Q: How can a small helical binder grip a surface where exposed aromatic and aliphatic side chains lie among acidic ones? The target is a DUF4375 domain-containing protein from Paenibacillaceae.

Target sequence: MIPIAHYLYEISFSGYYQKKDWQNWADQRILKQTIAEEWLNDISLANSIEMLSNALGDLLISERFEVKNRTPSSDAIIGYYYLMYLEGKFSLQELLLKSGDEADGGEGASVECEEFYAISSQLEKDIFLMEDTDFHRKISVLYEPFGKIAQQQMEELEMY

Starting binder: MRSAEEYEEELEELYEELEALKEGDGNSPENKEKIEELKKLIKEAWKGFVKVRLERKRRRRRR

This is the structural model for those sequences.
């Protein structure tokens, strides 16, 4: 079972999907169905993350119960931050701080918030690290598993 | 106001209780009623969790 409700929540909570994106996602699925499901209609009308999460409520519970070993939501959200960084929407410092904030009391992040914050502090103290190839390789190695999670989730959302 | 961590702890407890009931005799009338009560509590806690996390994100954007 694919936890599609969690995937839609995670991509949207990160900001990778905006309101128009989660509404368009729902509208396209409504158009493909003979009988539109009520939760898709509710997503299409959701004007906020709060309304979106409420529309997904029953499915989120069902998926939490039925899907064993589900990827932590914070890992996916960090992955979407990484994709936005690669797309030029965030600086590296913004990526690190947002990742640390998500890992700090989030939904089960696989990397401690202190690790992200420590790297952010290193960069703040030595801006020449922005030109350091080994530093950027370290960043890529750190974020690669998160980026894979987000990319795989987007593939499942597209195919849904 | 409750913290995101307090909501997360509540959600984990509620999900564990829900899982135990569904793995037991989820079809008994008593357990069905308890399952529906747990789902309601989870939805309420989840709403609070999302609200607090969004408020924290807004505050941290100023950094």
């Amino acid at each position: 079972m694919i936890p599609i409700a969690h995937y839609l929540y995670e991509i949207s909570f990160s900001g990778y999907y905006q309101k128009k994106d989660w509404q368009n996602w729902a509208d396209q699925r409504i158009l493909k169905q003979t009988i539109a499901e009520e939760w898709l209609n509710d997503i299409s009308l959701a004007n906020s993350i709060e309304m979106l999460s409420n529309a997904l409520g029953d499915l989120l519970i069902s998926e939490r119960f039925e899907v064993k070993n589900r990827t932590p939501s914070s890992d996916a959200i960090i992955g979407y931050y990484y994709l936005m960084y690669l797309e030029g929407k965030f600086s590296l410092q913004e990526l690190l701080l947002k990742s640390g904030d998500e890992a700090d009391g989030g939904e089960g992040a696989s990397v401690e918030c202190e690790e992200f914050y420590a790297i952010s502090s290193q960069l703040e103290k030595d801006i020449f690290l922005m030109e350091d190839t080994d530093f950027h390789r370290k960043i890529s190695v750190l974020y690669e598993p998160f980026g894979k999670i987000a990319q795989q989730q987007m593939e499942e959302l597209e195919m849904y | 106001m409750r913290s995101a961590e307090e909501y997360e702890e509540e959600l984990e407890e509620l999900y564990e209780e829900l899982e135990a009931l569904k793995e037991g005799d989820g079809n008994s009338p008593e357990n069905k009623e308890k399952i529906e009560e747990l789902k309601k509590l989870i939805k309420e806690a989840w709403k609070g969790f999302v609200k607090v996390r969004l408020e924290r994100k807004r505050r941290r954007r100023r950094r």

A: It must cover the greasy patches while giving nearby charges suitable partners. This 63-residue binder uses two helices. Every structure and outcome here is a model's prediction, with no binding measured.

Q: The starting design is the incumbent. What comes of E to F at position 8 in helix 1, with R to A at 53 and R to F at 56 in helix 2?

A: This candidate scores far below it and cannot be placed reliably. Binder R53 had lain against target F13 and formed salt bridges with E102 and E107, while binder R56 hydrogen-bonded to the target's D104 backbone. Losing those bonds may hurt, but no mutation is isolated.

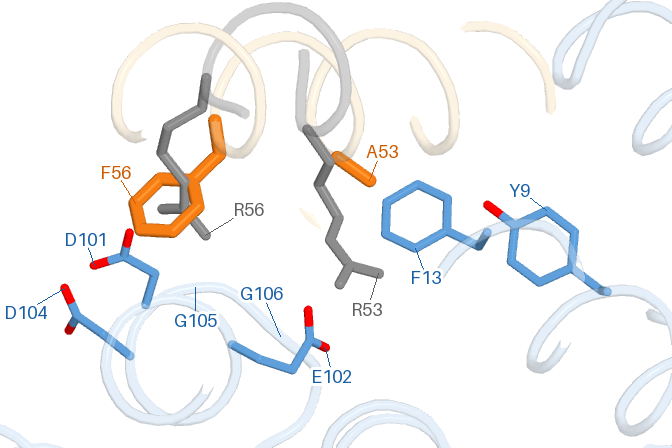
R to A at 53 and R to F at 56 near target F13, E102 and D104, with old side chains gray, new ones orange and target residues blue. In every panel, a dashed line is a polar contact in that particular model; the description keeps to bonds found in a majority of the models.

Q: What about E to F at position 8, K to R at 47 and F to L at 49?

A: It comes out behind in the prediction, its placement uncertain. Binder E8 and K47 only grazed the target, but F49 rested against target E107, which a smaller leucine may cover less well.

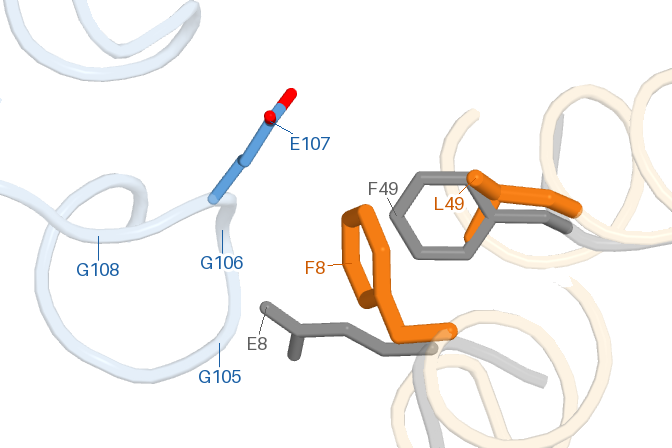
E to F at 8 and F to L at 49 beside the target's G105 to G108 stretch.

Q: And W to I at position 46 alone?

A: That falls far behind, with no dependable binding arrangement. The binder's tryptophan lay against target Y9 and L60. Isoleucine is hydrophobic too, but its short, branched shape presumably suits this spot poorly.

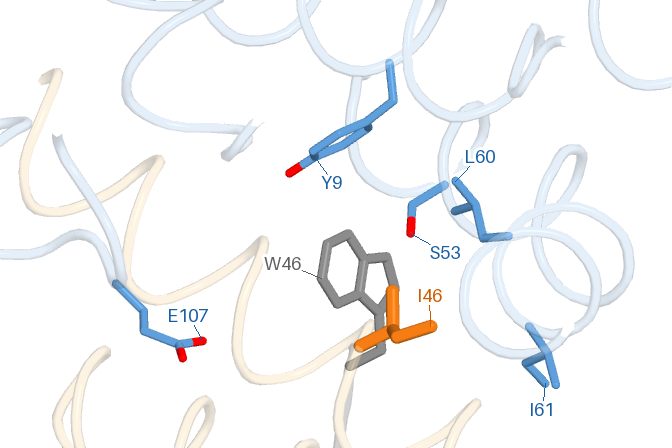
W to I at 46 near target Y9 and L60.

Q: Suppose W to I at position 46 comes with L to R at 54 and R to N at 60?

A: Again the candidate scores far below the incumbent, without a settled position. Binder L54 contacted target F13, I49 and E50, and R60 paired with target D101 and D104. Isoleucine alone causes a large drop, so the other mutations are hard to judge.

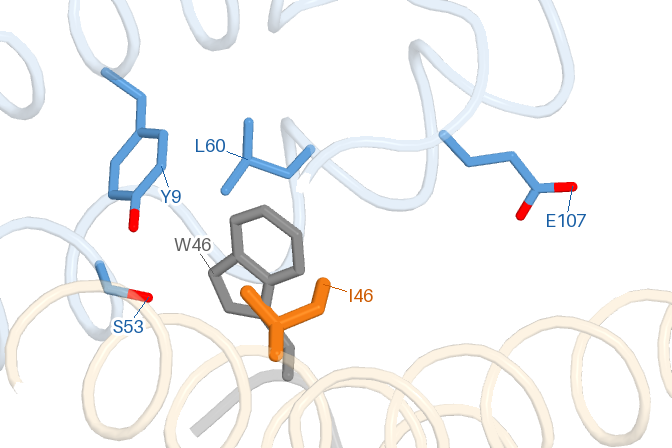
W to I at 46 near target Y9, S53 and L60.

Q: How do R to T at position 53 and K to H at 57 fare?

A: They come out far behind, and the docking is uncertain. Binder R53 and K57 both lay along target F13, with K57 also hydrogen-bonding to its backbone. The shorter replacements probably lack the reach to combine ring contact with polar bonding.

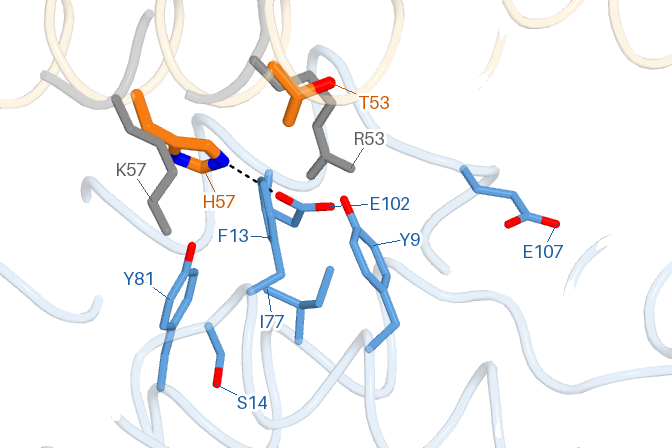
R to T at 53 and K to H at 57 around target F13, E102 and E107.

Q: What follows from F to K at position 49, L to Y at 54 and K to Y at 57?

A: The prediction puts this far behind, with no trustworthy complex. The binder's contact with target E107 changes along with two contacts around F13. Lysine beside an acid and tyrosines beside a ring sound compatible, but the old contacts cannot identify what fails.

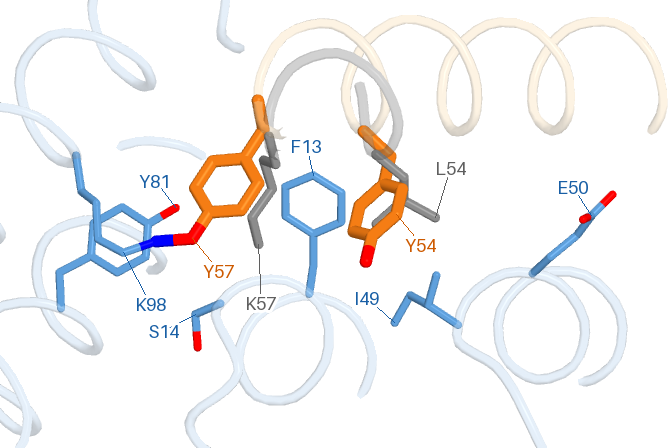
L to Y at 54 and K to Y at 57 near target F13, I49 and Y81.

Q: And L to D at position 18 in helix 1, with K to E at 43 in helix 2?

A: The pair scores far below the incumbent and leaves the placement unresolved. Binder K43 formed a salt bridge with target D58, which glutamate would repel. Aspartate at 18 also brings charge near the target's hydrophobic I61 and F65. Either could be costly.

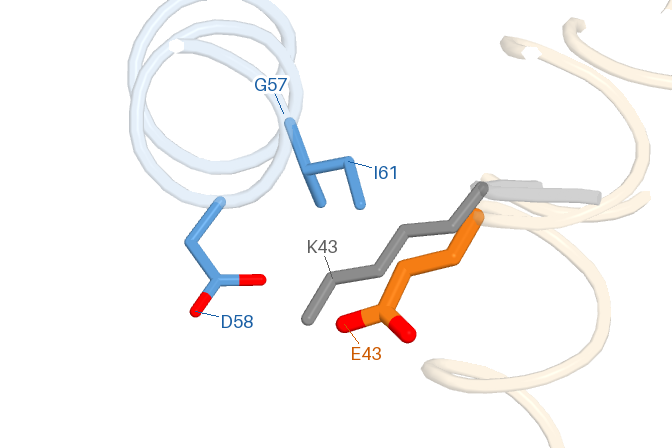
K to E at 43 beside target G57, D58 and I61.

Q: What about L to W at position 18, K to I at 39 and K to L at 57?

A: This lands far behind, with no reliable fit. Binder L18 brushed target I61 and F65, and K39 leaned on I61. Leucine at 57 cannot make lysine's hydrogen bond to the target's F13 backbone, though crowding by tryptophan might also contribute.

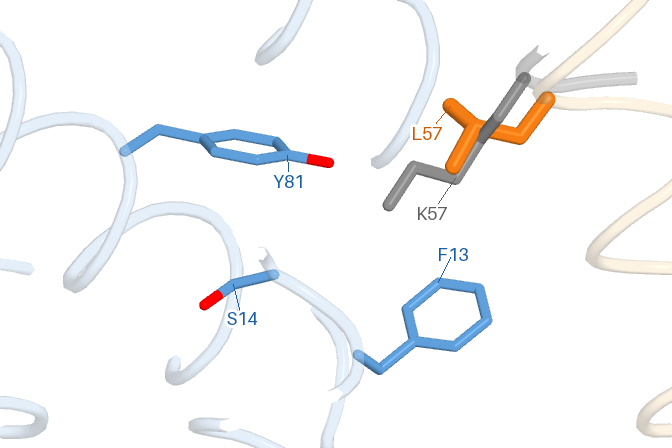
K to L at 57 near target F13, S14 and Y81.

Q: What does K to F at position 22 in helix 1 do?

A: It comes out ahead in the prediction and becomes the incumbent. The lysine scarcely reached target F65, whereas phenylalanine settles against it, plausibly burying more hydrophobic surface. Elsewhere, binder R60 gains a hydrogen bond to the target's D101 backbone.

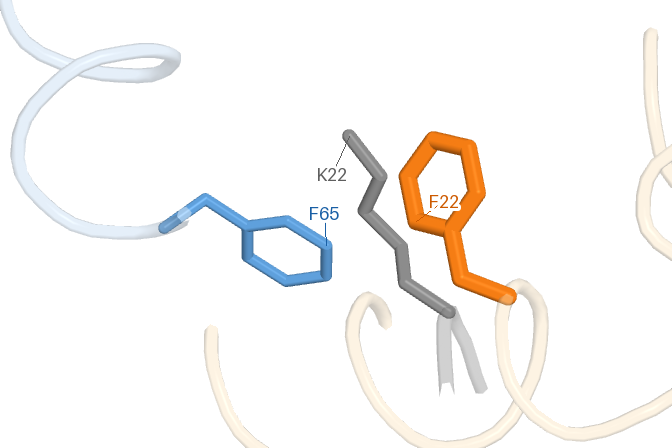
K to F at 22 beside target F65.

Q: With F22 kept, how about W to Q at position 46, R to K at 53 and R to H at 60?

A: The candidate scores below the incumbent. Binder Q46 gives up contact with target Y9 and L60, merely skimming S53. K53 keeps both salt bridges, but H60 loses its hold on target D101 and D104, and binder E5 now approaches the like-charged D104. Weaker charge pairing may be the cost.

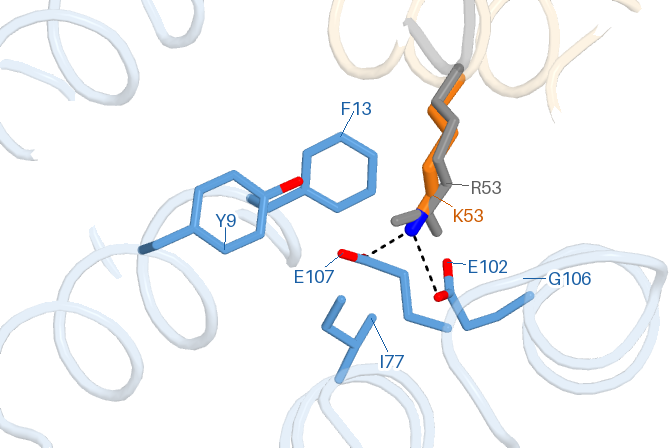
R to K at 53 among target F13, E102 and E107.

Q: And R to V at position 53 with R to K at 56?

A: These finish far behind, without a credible docked structure. Valine cannot form arginine's salt bridges with target E102 and E107. Lysine keeps the charge at 56, but may not reproduce the hydrogen bonds to the target backbone at D104 and G105.

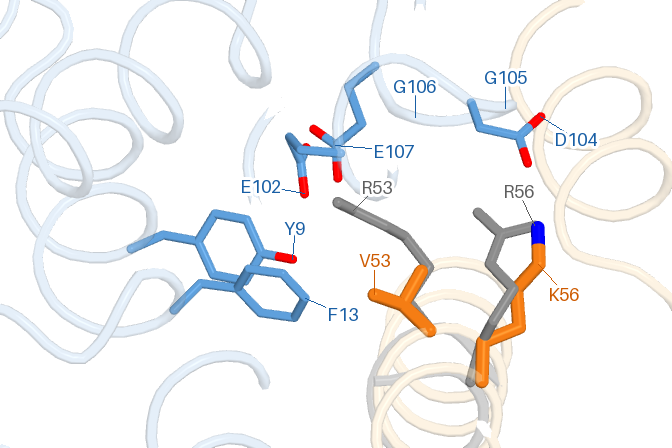
R to V at 53 and R to K at 56 near target E102, D104 and E107, with the variant overlaid on the earlier design's pose.

Q: What about E to F at position 8 with L to R at 11, both in helix 1?

A: Together they score above the incumbent and are carried forward. Binder F8 rests against target E107, where E8 only brushed G106. R11 forms a salt bridge with E107, where leucine had no steady contact, while binder R53 loses some contact with that acid. F8 also appeared in losing candidates, so its own contribution is unclear.

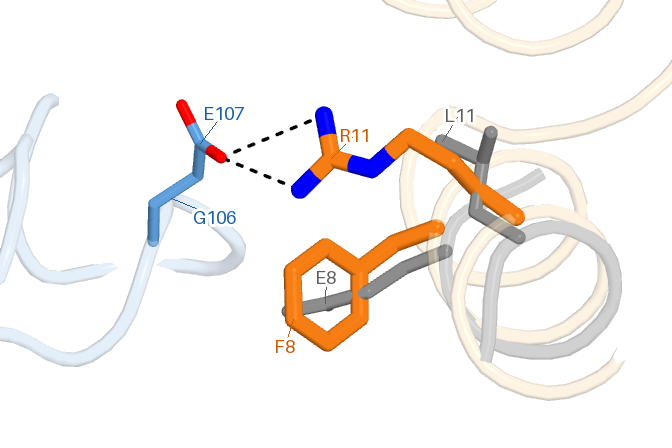
E to F at 8 and L to R at 11 beside target G106 and E107.

Q: How do E to P at position 12, Y to D at 15 and R to H at 53 compare?

A: They score far below the incumbent, and no firm placement emerges. Binder E12 paired with target R64, Y15 covered I61, R64 and F65, and R53 paired with E102. All are put at risk, and proline may also distort helix 1.

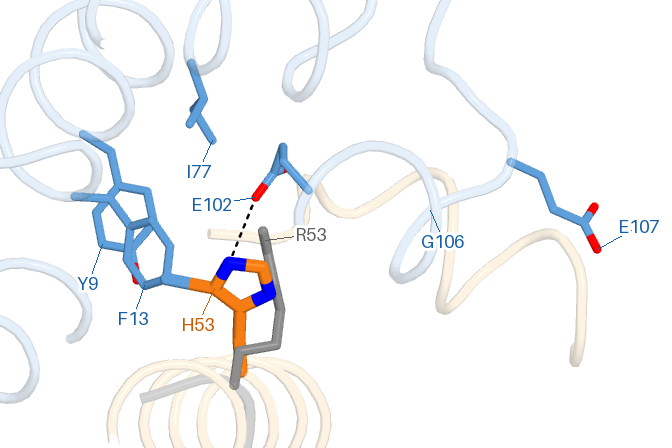
R to H at 53 near target F13, E102 and E107.

Q: What happens with W to Q at position 46, L to W at 54 and R to K at 63, on the binder's tail?

A: This candidate comes out ahead and takes over as incumbent. Binder W54 lies against target F13 and I49, dropping leucine's contact with E50, and binder V50 gains contact with I49. Yet Q46 only grazes target Y9 and S53, K63 loses the salt bridge to D101, and binder R11 nears the like-charged target R64. The contacts do not clearly explain the gain, but W46 is evidently dispensable here.

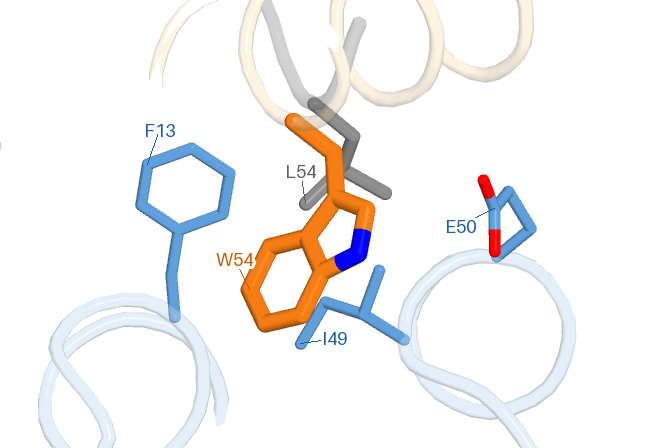
L to W at 54 beside target F13, I49 and E50.

Q: From there, what about W to L at position 54 with K to R at 57?

A: It comes out about level, so the incumbent stays. Binder L54 regains target E50, while V50 loses I49. R57 keeps both the ring contact and the backbone bond at target F13, and adds a hydrogen bond to Y81. The mutations may be neutral or offset each other.

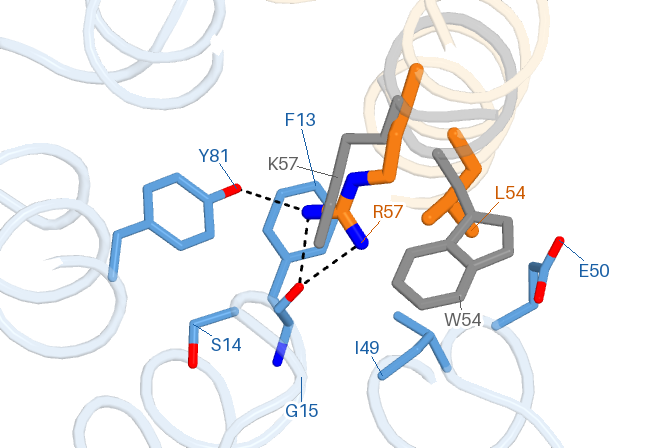
W to L at 54 and K to R at 57 near target F13, I49 and Y81.

Q: And E to V at position 36 with R to Y at 56, both in helix 2?

A: The prediction barely moves, and neither is kept. Neither residue at 36 steadily touches the target. Tyrosine at 56 stays against target D101 but loses arginine's salt bridges to D101 and D104, suggesting that these are not essential.

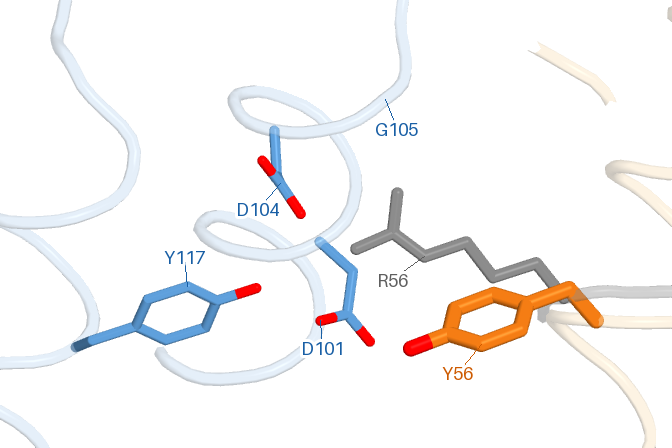
R to Y at 56 near target D101, D104 and Y117.

Q: What about A to E at position 4, E to D at 19 and I to M at 42?

A: That scores far below the incumbent, with its position in doubt. Binder A4 was close to target G105, so glutamate might be repelled by neighboring D104. Binder E19 lay against target F65 and I42 against I61, fits that even similar side chains could disturb.

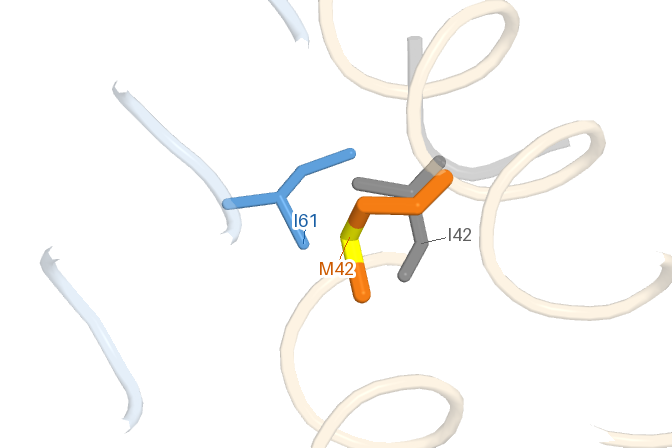
I to M at 42 beside target I61.

Q: Which design is best overall?

A: The one carrying F8, R11, F22, Q46, W54 and K63. It scores far above the start, with a confidently predicted interface.

Final binder: MRSAEEYFEEREELYEELEALFEGDGNSPENKEKIEELKKLIKEAQKGFVKVRWERKRRRRRK

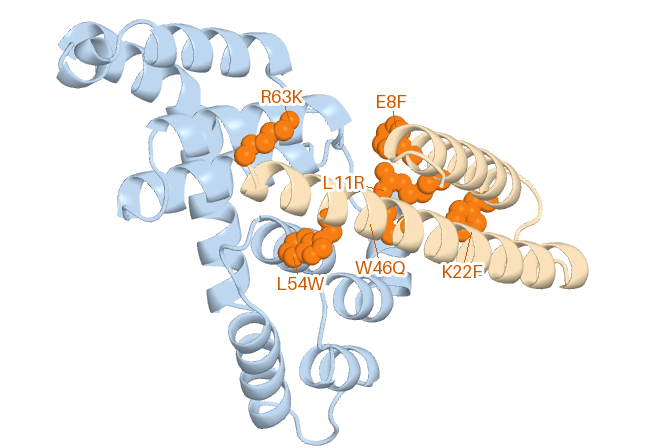
The final complex, with the target pale blue, the binder pale orange and side chains differing from the start as orange spheres.

Q: What does this target want from a binder?

A: The predictions favor hydrophobic cover for target I61 and F65, supplied by binder Y15, L18, F22 and I42, with F22 the one gain traced to a single mutation. Around target Y9, F13 and I49, they favor V50 and tryptophan or leucine at 54, plus lysine or arginine at 57 to bond with the F13 backbone.

They also favor complementary charges: binder R11 and R53 for target E107 and E102, R60 for D101, K43 for D58, and E12 for R64. Binder F8 and F49 add cover at E107. Position 56 can accept tyrosine, and 46 can accept glutamine in some combinations.

The predictions argue against isoleucine at 46. Less certainly, since these came with other mutations, they discourage shorter, uncharged side chains at 53, 57 or 60, acids at 18 or 43, and proline within helix 1.